Reading an antibody interface with HypC, replacement by replacement

The starting design is an antibody Fv that sits against several strands and adjoining loops of HypC, a hydrogenase maturation factor from Pseudomonadota.

Target sequence: MCLAIPAKITALLPDGMAKVSLDGVSKVISVALIDDPAVGDYVVLHVGYALTKIDAEEAQRTLELLAEAGALAAPVPEGAA

Starting design: VH: QVQLQESGPGLVKPSETLSLTCTVSGFLDSFDEKHWVRQAPGKGLEWLGVIAMFDFTAYNTPFTSRLTISVDTSKNQFSLKLSSVTAADTAVYYCARIDWFGNVHWGQGTLVTVSS VL: EIVLTQSPDFQSVTPKEKVTITCRASQSVESHLHWYQQKPDQSPKLLIKHASTLVSGIPSRFSGSGSGTDFTLTINSLEAEDAATYYCQQDASAYDTFGQGTKLEIK

Predicted structure:
Amino acid sequence: MCLAIPAKITALLPDGMAKVSLDGVSKVISVALIDDPAVGDYVVLHVGYALTKIDAEEAQRTLELLAEAGALAAPVPEGAA
Amino acid sequence: QVQLQESGPGLVKPSETLSLTCTVSGFLDSFDEKHWVRQAPGKGLEWLGVIAMFDFTAYNTPFTSRLTISVDTSKNQFSLKLSSVTAADTAVYYCARIDWFGNVHWGQGTLVTVSS
Amino acid sequence: EIVLTQSPDFQSVTPKEKVTITCRASQSVESHLHWYQQKPDQSPKLLIKHASTLVSGIPSRFSGSGSGTDFTLTINSLEAEDAATYYCQQDASAYDTFGQGTKLEIK
Repeated sequence: MCLAIPAKITALLPDGMAKVSLDGVSKVISVALIDDPAVGDYVVLHVGYALTKIDAEEAQRTLELLAEAGALAAPVPEGAA
Repeated sequence: QVQLQESGPGLVKPSETLSLTCTVSGFLDSFDEKHWVRQAPGKGLEWLGVIAMFDFTAYNTPFTSRLTISVDTSKNQFSLKLSSVTAADTAVYYCARIDWFGNVHWGQGTLVTVSS
Repeated sequence: EIVLTQSPDFQSVTPKEKVTITCRASQSVESHLHWYQQKPDQSPKLLIKHASTLVSGIPSRFSGSGSGTDFTLTINSLEAEDAATYYCQQDASAYDTFGQGTKLEIK
């Protein structure tokens, strides 16, 4: 089973949309399926939708694992702050 | 491989609507971000707006009342309309496409002059 | 509304010198800062994406660094073909913005 790359919400937009950072790429996607989305939340994406929030520490660990496996194009950011 | 081409009138009268079309020579994916950027003669780049997936649009603040961006995926085209133009809207207009992976493709630009 | 301020606005430089151009964002853009080169009568060309990632096909004399609010584009050993205007651009917020540009000329 492949690990999904966590995406971080960087801005909320009108009409159930948000901007996320996915492996260093800013994307406009739908958060219509997410309860109470907030800037800084980590989500899993599928076909332009955020499907679920994930815990920030778990997201960071997943990003670190993906980086170690050579699966990321962008550096993993240092944790929050 | 992917090429973008702007088209439309090069001269527009003040108070009228500037209308441009960007044609993508390959496939225009609905997930692509479709951007318009302009550059007044001798000036810097100015972002105008985007149309993204699910027809979401965002426009730069000075243009929110005058700008409309739309897409026709069946023709691999997206368009810009800027109403109530003045001489200050004279610029080279670029279309640009950003795919899901962040690759950016620019059109070659088209000069639009606003003059009586 | 994220303002990007570049420095300097203009620089006349000698070939083979090291050139640095800075971009300061009015608030954090994390690493969502990109660098473009534009030559007269040409479309902008992406050089560096995501602050520090060199775009395929761009010469290795170009590099980018920084995060948050302060970013630098570096050209190690300038070549004559590098005479152009350089722009930083951010796409972290709902609205993209460009810096005002830095024009490089060859002495």

Every structure and binding outcome here is computed, not measured. Residues are numbered sequentially along each chain, without an antibody numbering scheme.

Heavy-chain F31, A52, M53, F54, F56 and W100 make largely nonpolar contacts, many around target M17, V28 and V47 to Y49. The light-chain side is more polar, with salt bridges to target K8 and K19 and hydrogen bonds around target S21 to S26. Each step is compared with the baseline, the best design so far.

1. Does heavy-chain A52S+F56P undermine what the baseline already does well? Prediction: yes, severely. In CDR-H2, A52 rests on target V28, while F56 covers target L13, P14, M17 and V28. The variant cannot be placed reliably. Proline removes a broad hydrophobic surface and serine adds polarity beside a valine, so either could be responsible.

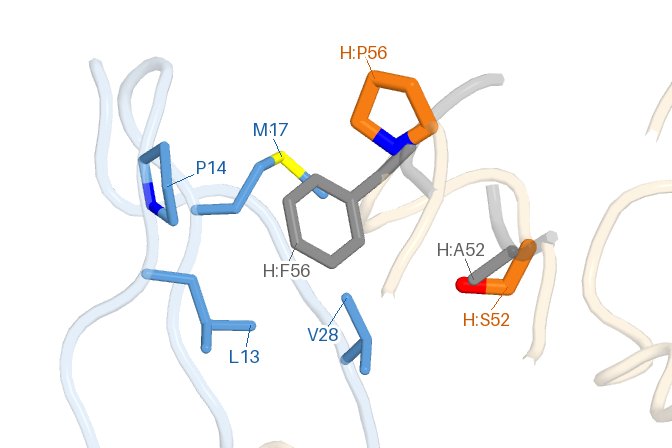
Heavy-chain A52S+F56P laid onto the earlier pose, with old side chains gray, new ones orange, and target L13, P14, M17 and V28 blue. These views use one predicted model apiece and draw its polar contacts as dashes; a bond that most other predictions lack is treated as absent in the text.

2. Would you keep the heavy-chain W100Y variant or drop it? Prediction: drop it; binding suffers. This CDR-H3 tryptophan lies against target L22 and K27 and makes a backbone hydrogen bond to the latter. No dependable pose emerges for tyrosine, but its smaller, more polar ring plausibly covers that surface less well.

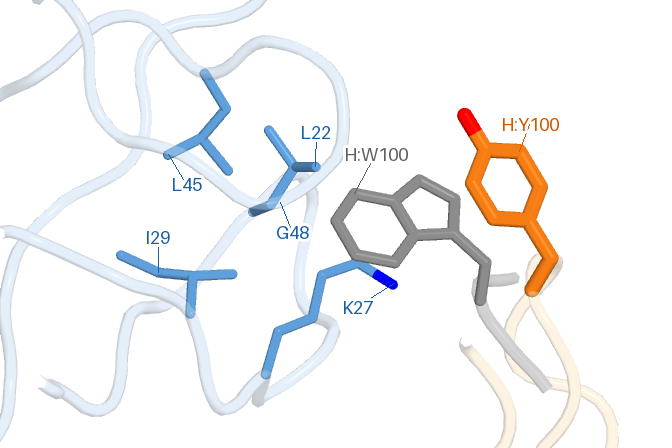
Heavy-chain W100Y laid onto the earlier pose, beside target L22, K27, I29, L45 and G48.

3. Compare light-chain E30N with the baseline: which binds more tightly? Prediction: the baseline does. E30, in CDR-L1, forms a salt bridge with target K8. The variant's position is uncertain, but neutral asparagine cannot supply that charge pairing, a likely reason for the decline.

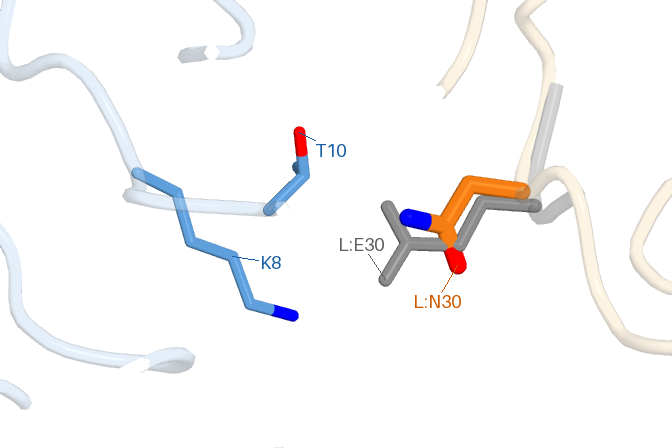
Light-chain E30N laid onto the earlier pose, near target K8 and T10.

4. Would heavy-chain F56M strengthen the antibody's grip? Prediction: no, it weakens the grip greatly. Methionine remains hydrophobic, yet the model finds no convincing arrangement for the complex. The patch formed by target L13, P14, M17 and V28 seems to suit a broad, rigid ring better than a flexible chain.

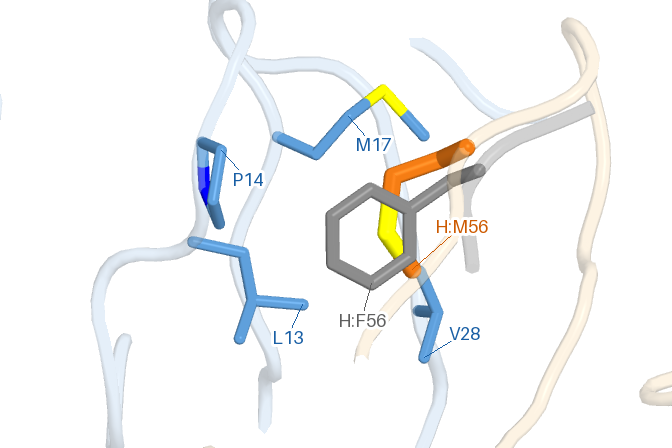
Heavy-chain F56M with target L13, P14, M17 and V28.

5. What happens to binding with heavy-chain F54H+G102D? Prediction: it likely falls sharply. F54 in CDR-H2 contacts target M17, S30 and Y49, and G102 in CDR-H3 just grazes target V25. The new contacts are unresolved. Histidine makes the ring more polar, and aspartate adds bulk and charge near a valine, but their effects cannot be separated.

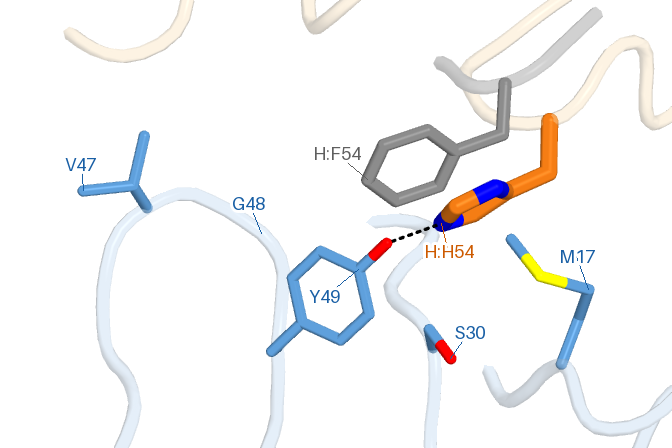
Heavy-chain F54H with target M17, S30, V47, G48 and Y49.

6. Does heavy-chain M53F undermine the baseline's hold on HypC? Prediction: yes, badly. M53 in CDR-H2 sits against target G48, and the variant has no trustworthy pose. Since glycine has no side chain, this contact is close to the target backbone, where a rigid ring may not fit.

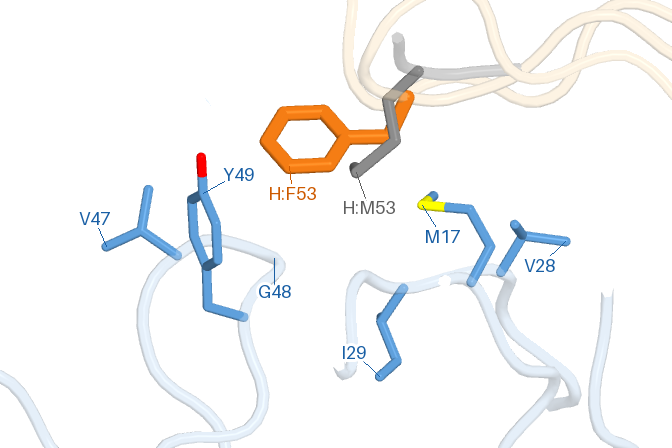
Heavy-chain M53F with target M17, V28, I29, V47, G48 and Y49.

7. Is light-chain D91Y one to keep or drop? Prediction: drop it; binding weakens. D91 in CDR-L3 makes backbone hydrogen bonds to target K19 and S26, and also nestles against that serine with a further hydrogen bond. Where tyrosine would settle is unclear, though its bulk could disturb this compact polar network.

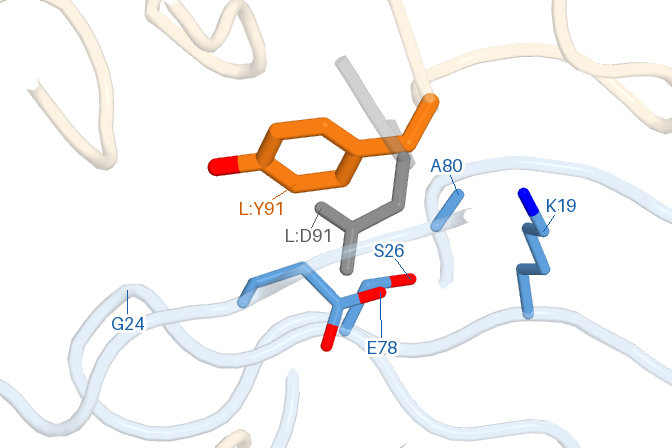
Light-chain D91Y with target K19, G24, S26, E78 and A80.

8. Set heavy-chain M53I beside the baseline: which binds more tightly? Prediction: the M53I variant. Methionine's packing against target G48 gives way to light contact with target M17, V28, I29, V47 and G48. Such faint contacts do not clearly explain the gain, although a compact, branched side chain may fit this mostly nonpolar spot more easily. M53I joins the baseline.

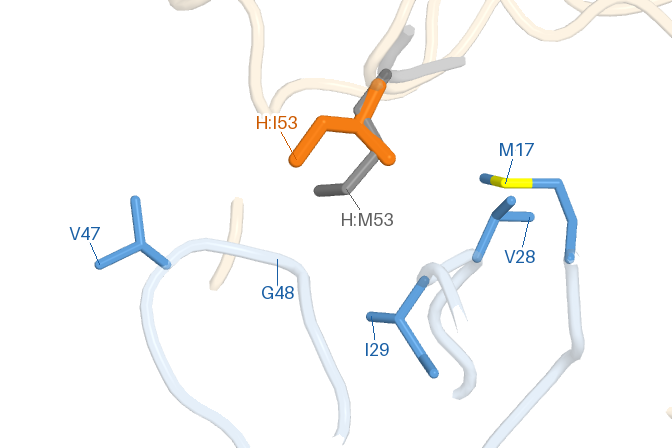
Heavy-chain M53I with target M17, V28, I29, V47 and G48.

9. Would heavy-chain I53Y tighten the grip? Prediction: no, it loosens it drastically. Isoleucine's glancing contacts around target V28 and G48 are exchanged for a complex that cannot be modelled with confidence. Together with phenylalanine in step 6, this suggests that the site has too little room for an aromatic ring. Isoleucine stays.

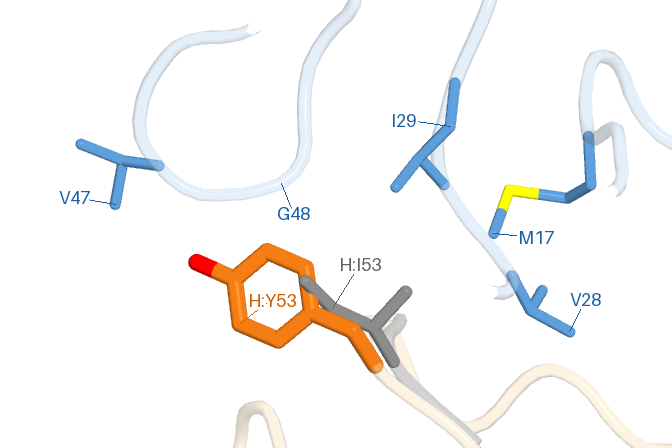
Heavy-chain I53Y with target M17, V28, I29, V47 and G48.

10. What happens to binding in the light-chain H32V variant? Prediction: it likely goes down. H32 in CDR-L1 hydrogen-bonds to target S21 and lies against target S21, G24 and S26. Valine, shorter and without a polar side chain, only brushes target S26. Heavy-chain W100 also loses its packing against target L22, so the effect may extend beyond the replaced residue.

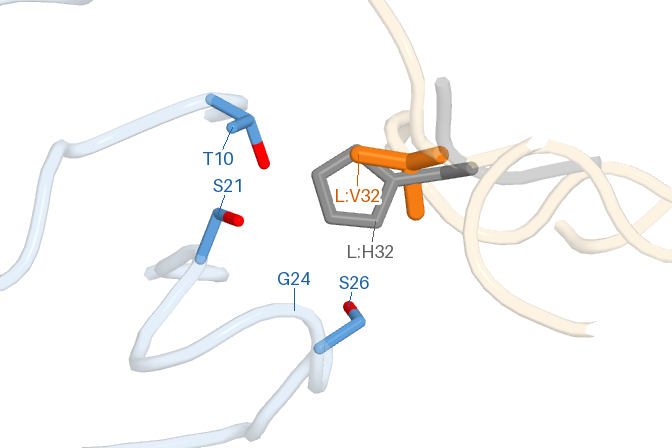
Light-chain H32V with target T10, S21, G24 and S26.

11. Does light-chain A92Y undermine what the baseline does well? Prediction: no, it builds on it. In the current baseline, this CDR-L3 alanine only skims target T10, A11 and K19. Tyrosine packs against target T10 and makes a backbone hydrogen bond to it, a bond also seen in the starting design. Neighbouring light-chain D91 regains packing against target S26, suggesting that the larger side chain helps seat the loop. A92Y is carried forward.

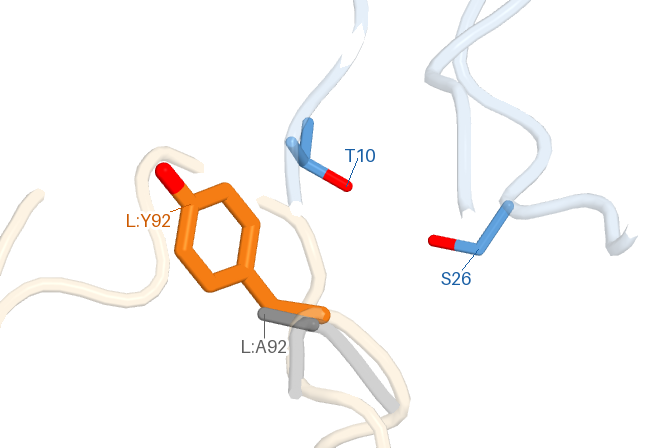
Light-chain A92Y with target T10 and S26.

12. Would you keep or drop heavy-chain E33I+A58L? Prediction: keep it; binding improves. In CDR-H1, E33 hydrogen-bonds to the backbone of target V28, whereas isoleucine packs against target K27 and V28. In CDR-H2, A58 has no consistent contact, whereas leucine reaches target P14. Both add nonpolar contact, and either or both could account for the gain. The pair enters the baseline.

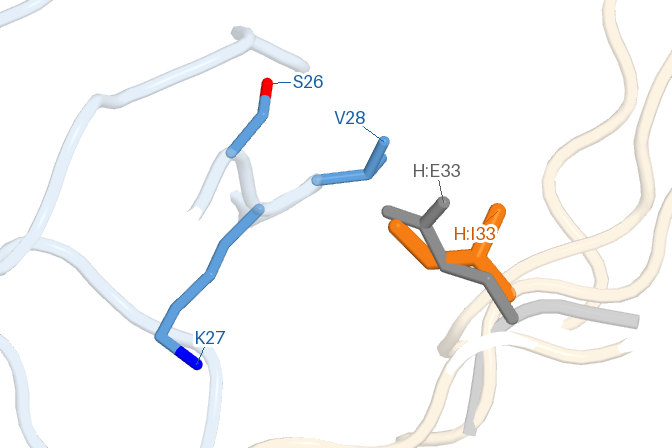
Heavy-chain E33I with target S26, K27 and V28.

13. Compare light-chain H50Q with the baseline: which holds HypC more tightly? Prediction: neither; they look equivalent. H50 in CDR-L2 rests on target G24. Glutamine keeps that contact and adds a hydrogen bond to the glycine's backbone, perhaps offset by the cost of shedding water and ordering a flexible side chain. The baseline retains histidine.

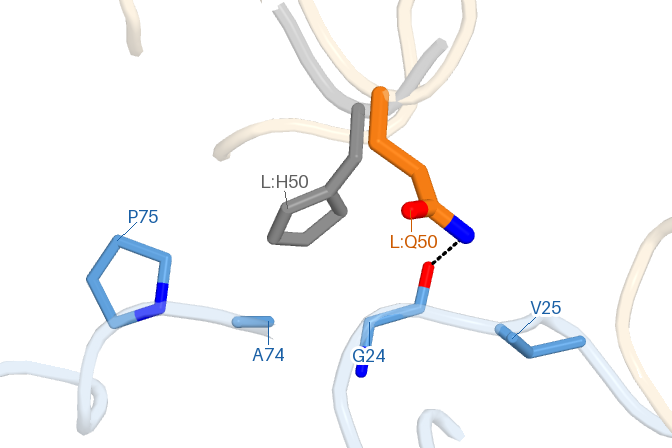
Light-chain H50Q with target G24, V25, A74 and P75.

14. Would light-chain H32V strengthen the grip of the updated baseline? Prediction: no, it weakens it greatly. Histidine now contacts target S21, G24, V25 and S26, still hydrogen-bonding to S21. Valine again leaves only a faint touch on target S26, and light-chain D91 loses its packing there. The penalty is larger than in step 10, possibly because more of the local fit now depends on histidine.

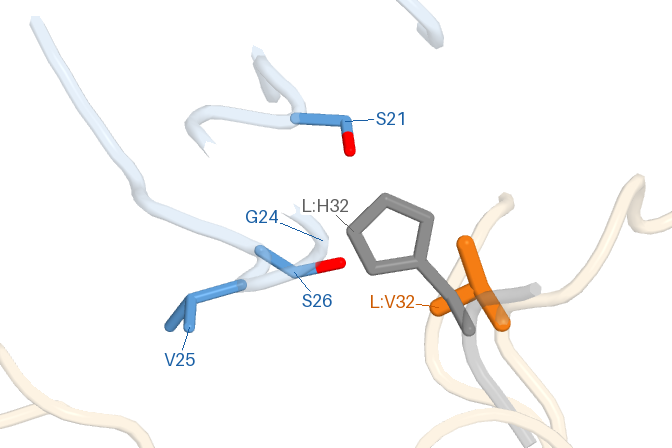
Light-chain H32V with target S21, G24, V25 and S26.

15. What happens to binding with heavy-chain A52I + light-chain H50M? Prediction: it likely drops steeply. The original residues rest on target V28 and G24, respectively, and the variant yields no reliable binding geometry. Isoleucine might crowd a space suited to alanine, while methionine gives up histidine's polar ring. Neither is tested alone, so the cause remains open.

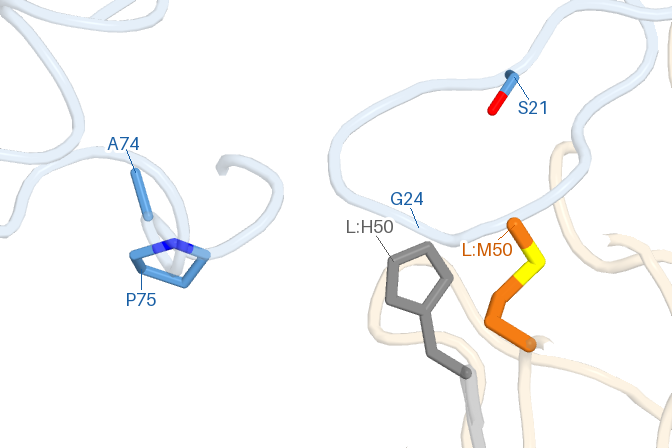
Light-chain H50M with target S21, G24, A74 and P75.

16. Does light-chain Y92N undermine the baseline? Prediction: no, it keeps pace. Asparagine preserves both the packing against target T10 and the backbone hydrogen bond to it. The benefit in step 11 therefore seems to need no aromatic ring, only a side chain that engages the threonine better than alanine does. Tyrosine stays.

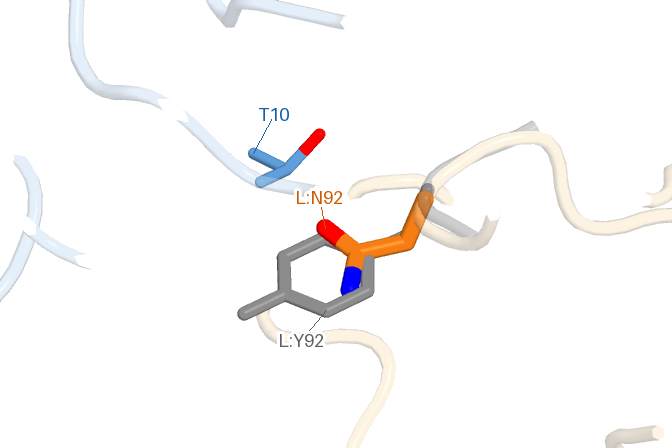
Light-chain Y92N with target T10.

The best design in the series combines heavy-chain E33I+M53I+A58L with light-chain A92Y. It is predicted to bind far better than the start, and its interface is modelled with confidence.

Final design: VH: QVQLQESGPGLVKPSETLSLTCTVSGFLDSFDIKHWVRQAPGKGLEWLGVIAIFDFTLYNTPFTSRLTISVDTSKNQFSLKLSSVTAADTAVYYCARIDWFGNVHWGQGTLVTVSS VL: EIVLTQSPDFQSVTPKEKVTITCRASQSVESHLHWYQQKPDQSPKLLIKHASTLVSGIPSRFSGSGSGTDFTLTINSLEAEDAATYYCQQDYSAYDTFGQGTKLEIK

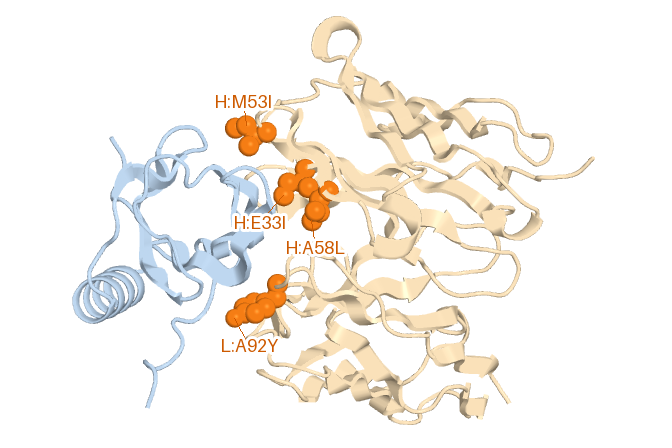
The whole final complex, with HypC pale blue, the antibody pale orange, and side chains that differ from the start as orange spheres.

What does HypC want from a binder? On the heavy-chain side, the predictions favor hydrophobic residues of well-matched size. Heavy-chain F54 and F56 spread their rings around target M17, and heavy-chain W100 lies along target K27. Heavy-chain position 53 does best with compact isoleucine, while heavy-chain I33 and L58, supported only as a pair, extend the nonpolar contact.

On the light-chain side, the predictions favor polar partners: acidic E30 for target K8, H32 for target S21 and its neighbours, and small, polar D91 for target S26. Light-chain D96 also pairs with target K19, though it is never varied. There is more freedom at light-chain position 92, which accepts tyrosine or asparagine, and position 50, which accepts histidine or glutamine.

The predictions argue against aromatic rings at heavy-chain 53 or light-chain 91, smaller substitutes for heavy-chain F56 and W100 or light-chain H32, and removing the charge at light-chain 30. Heavy-chain A52, F54 and G102 are sensibly left alone too, although that evidence comes only from paired replacements.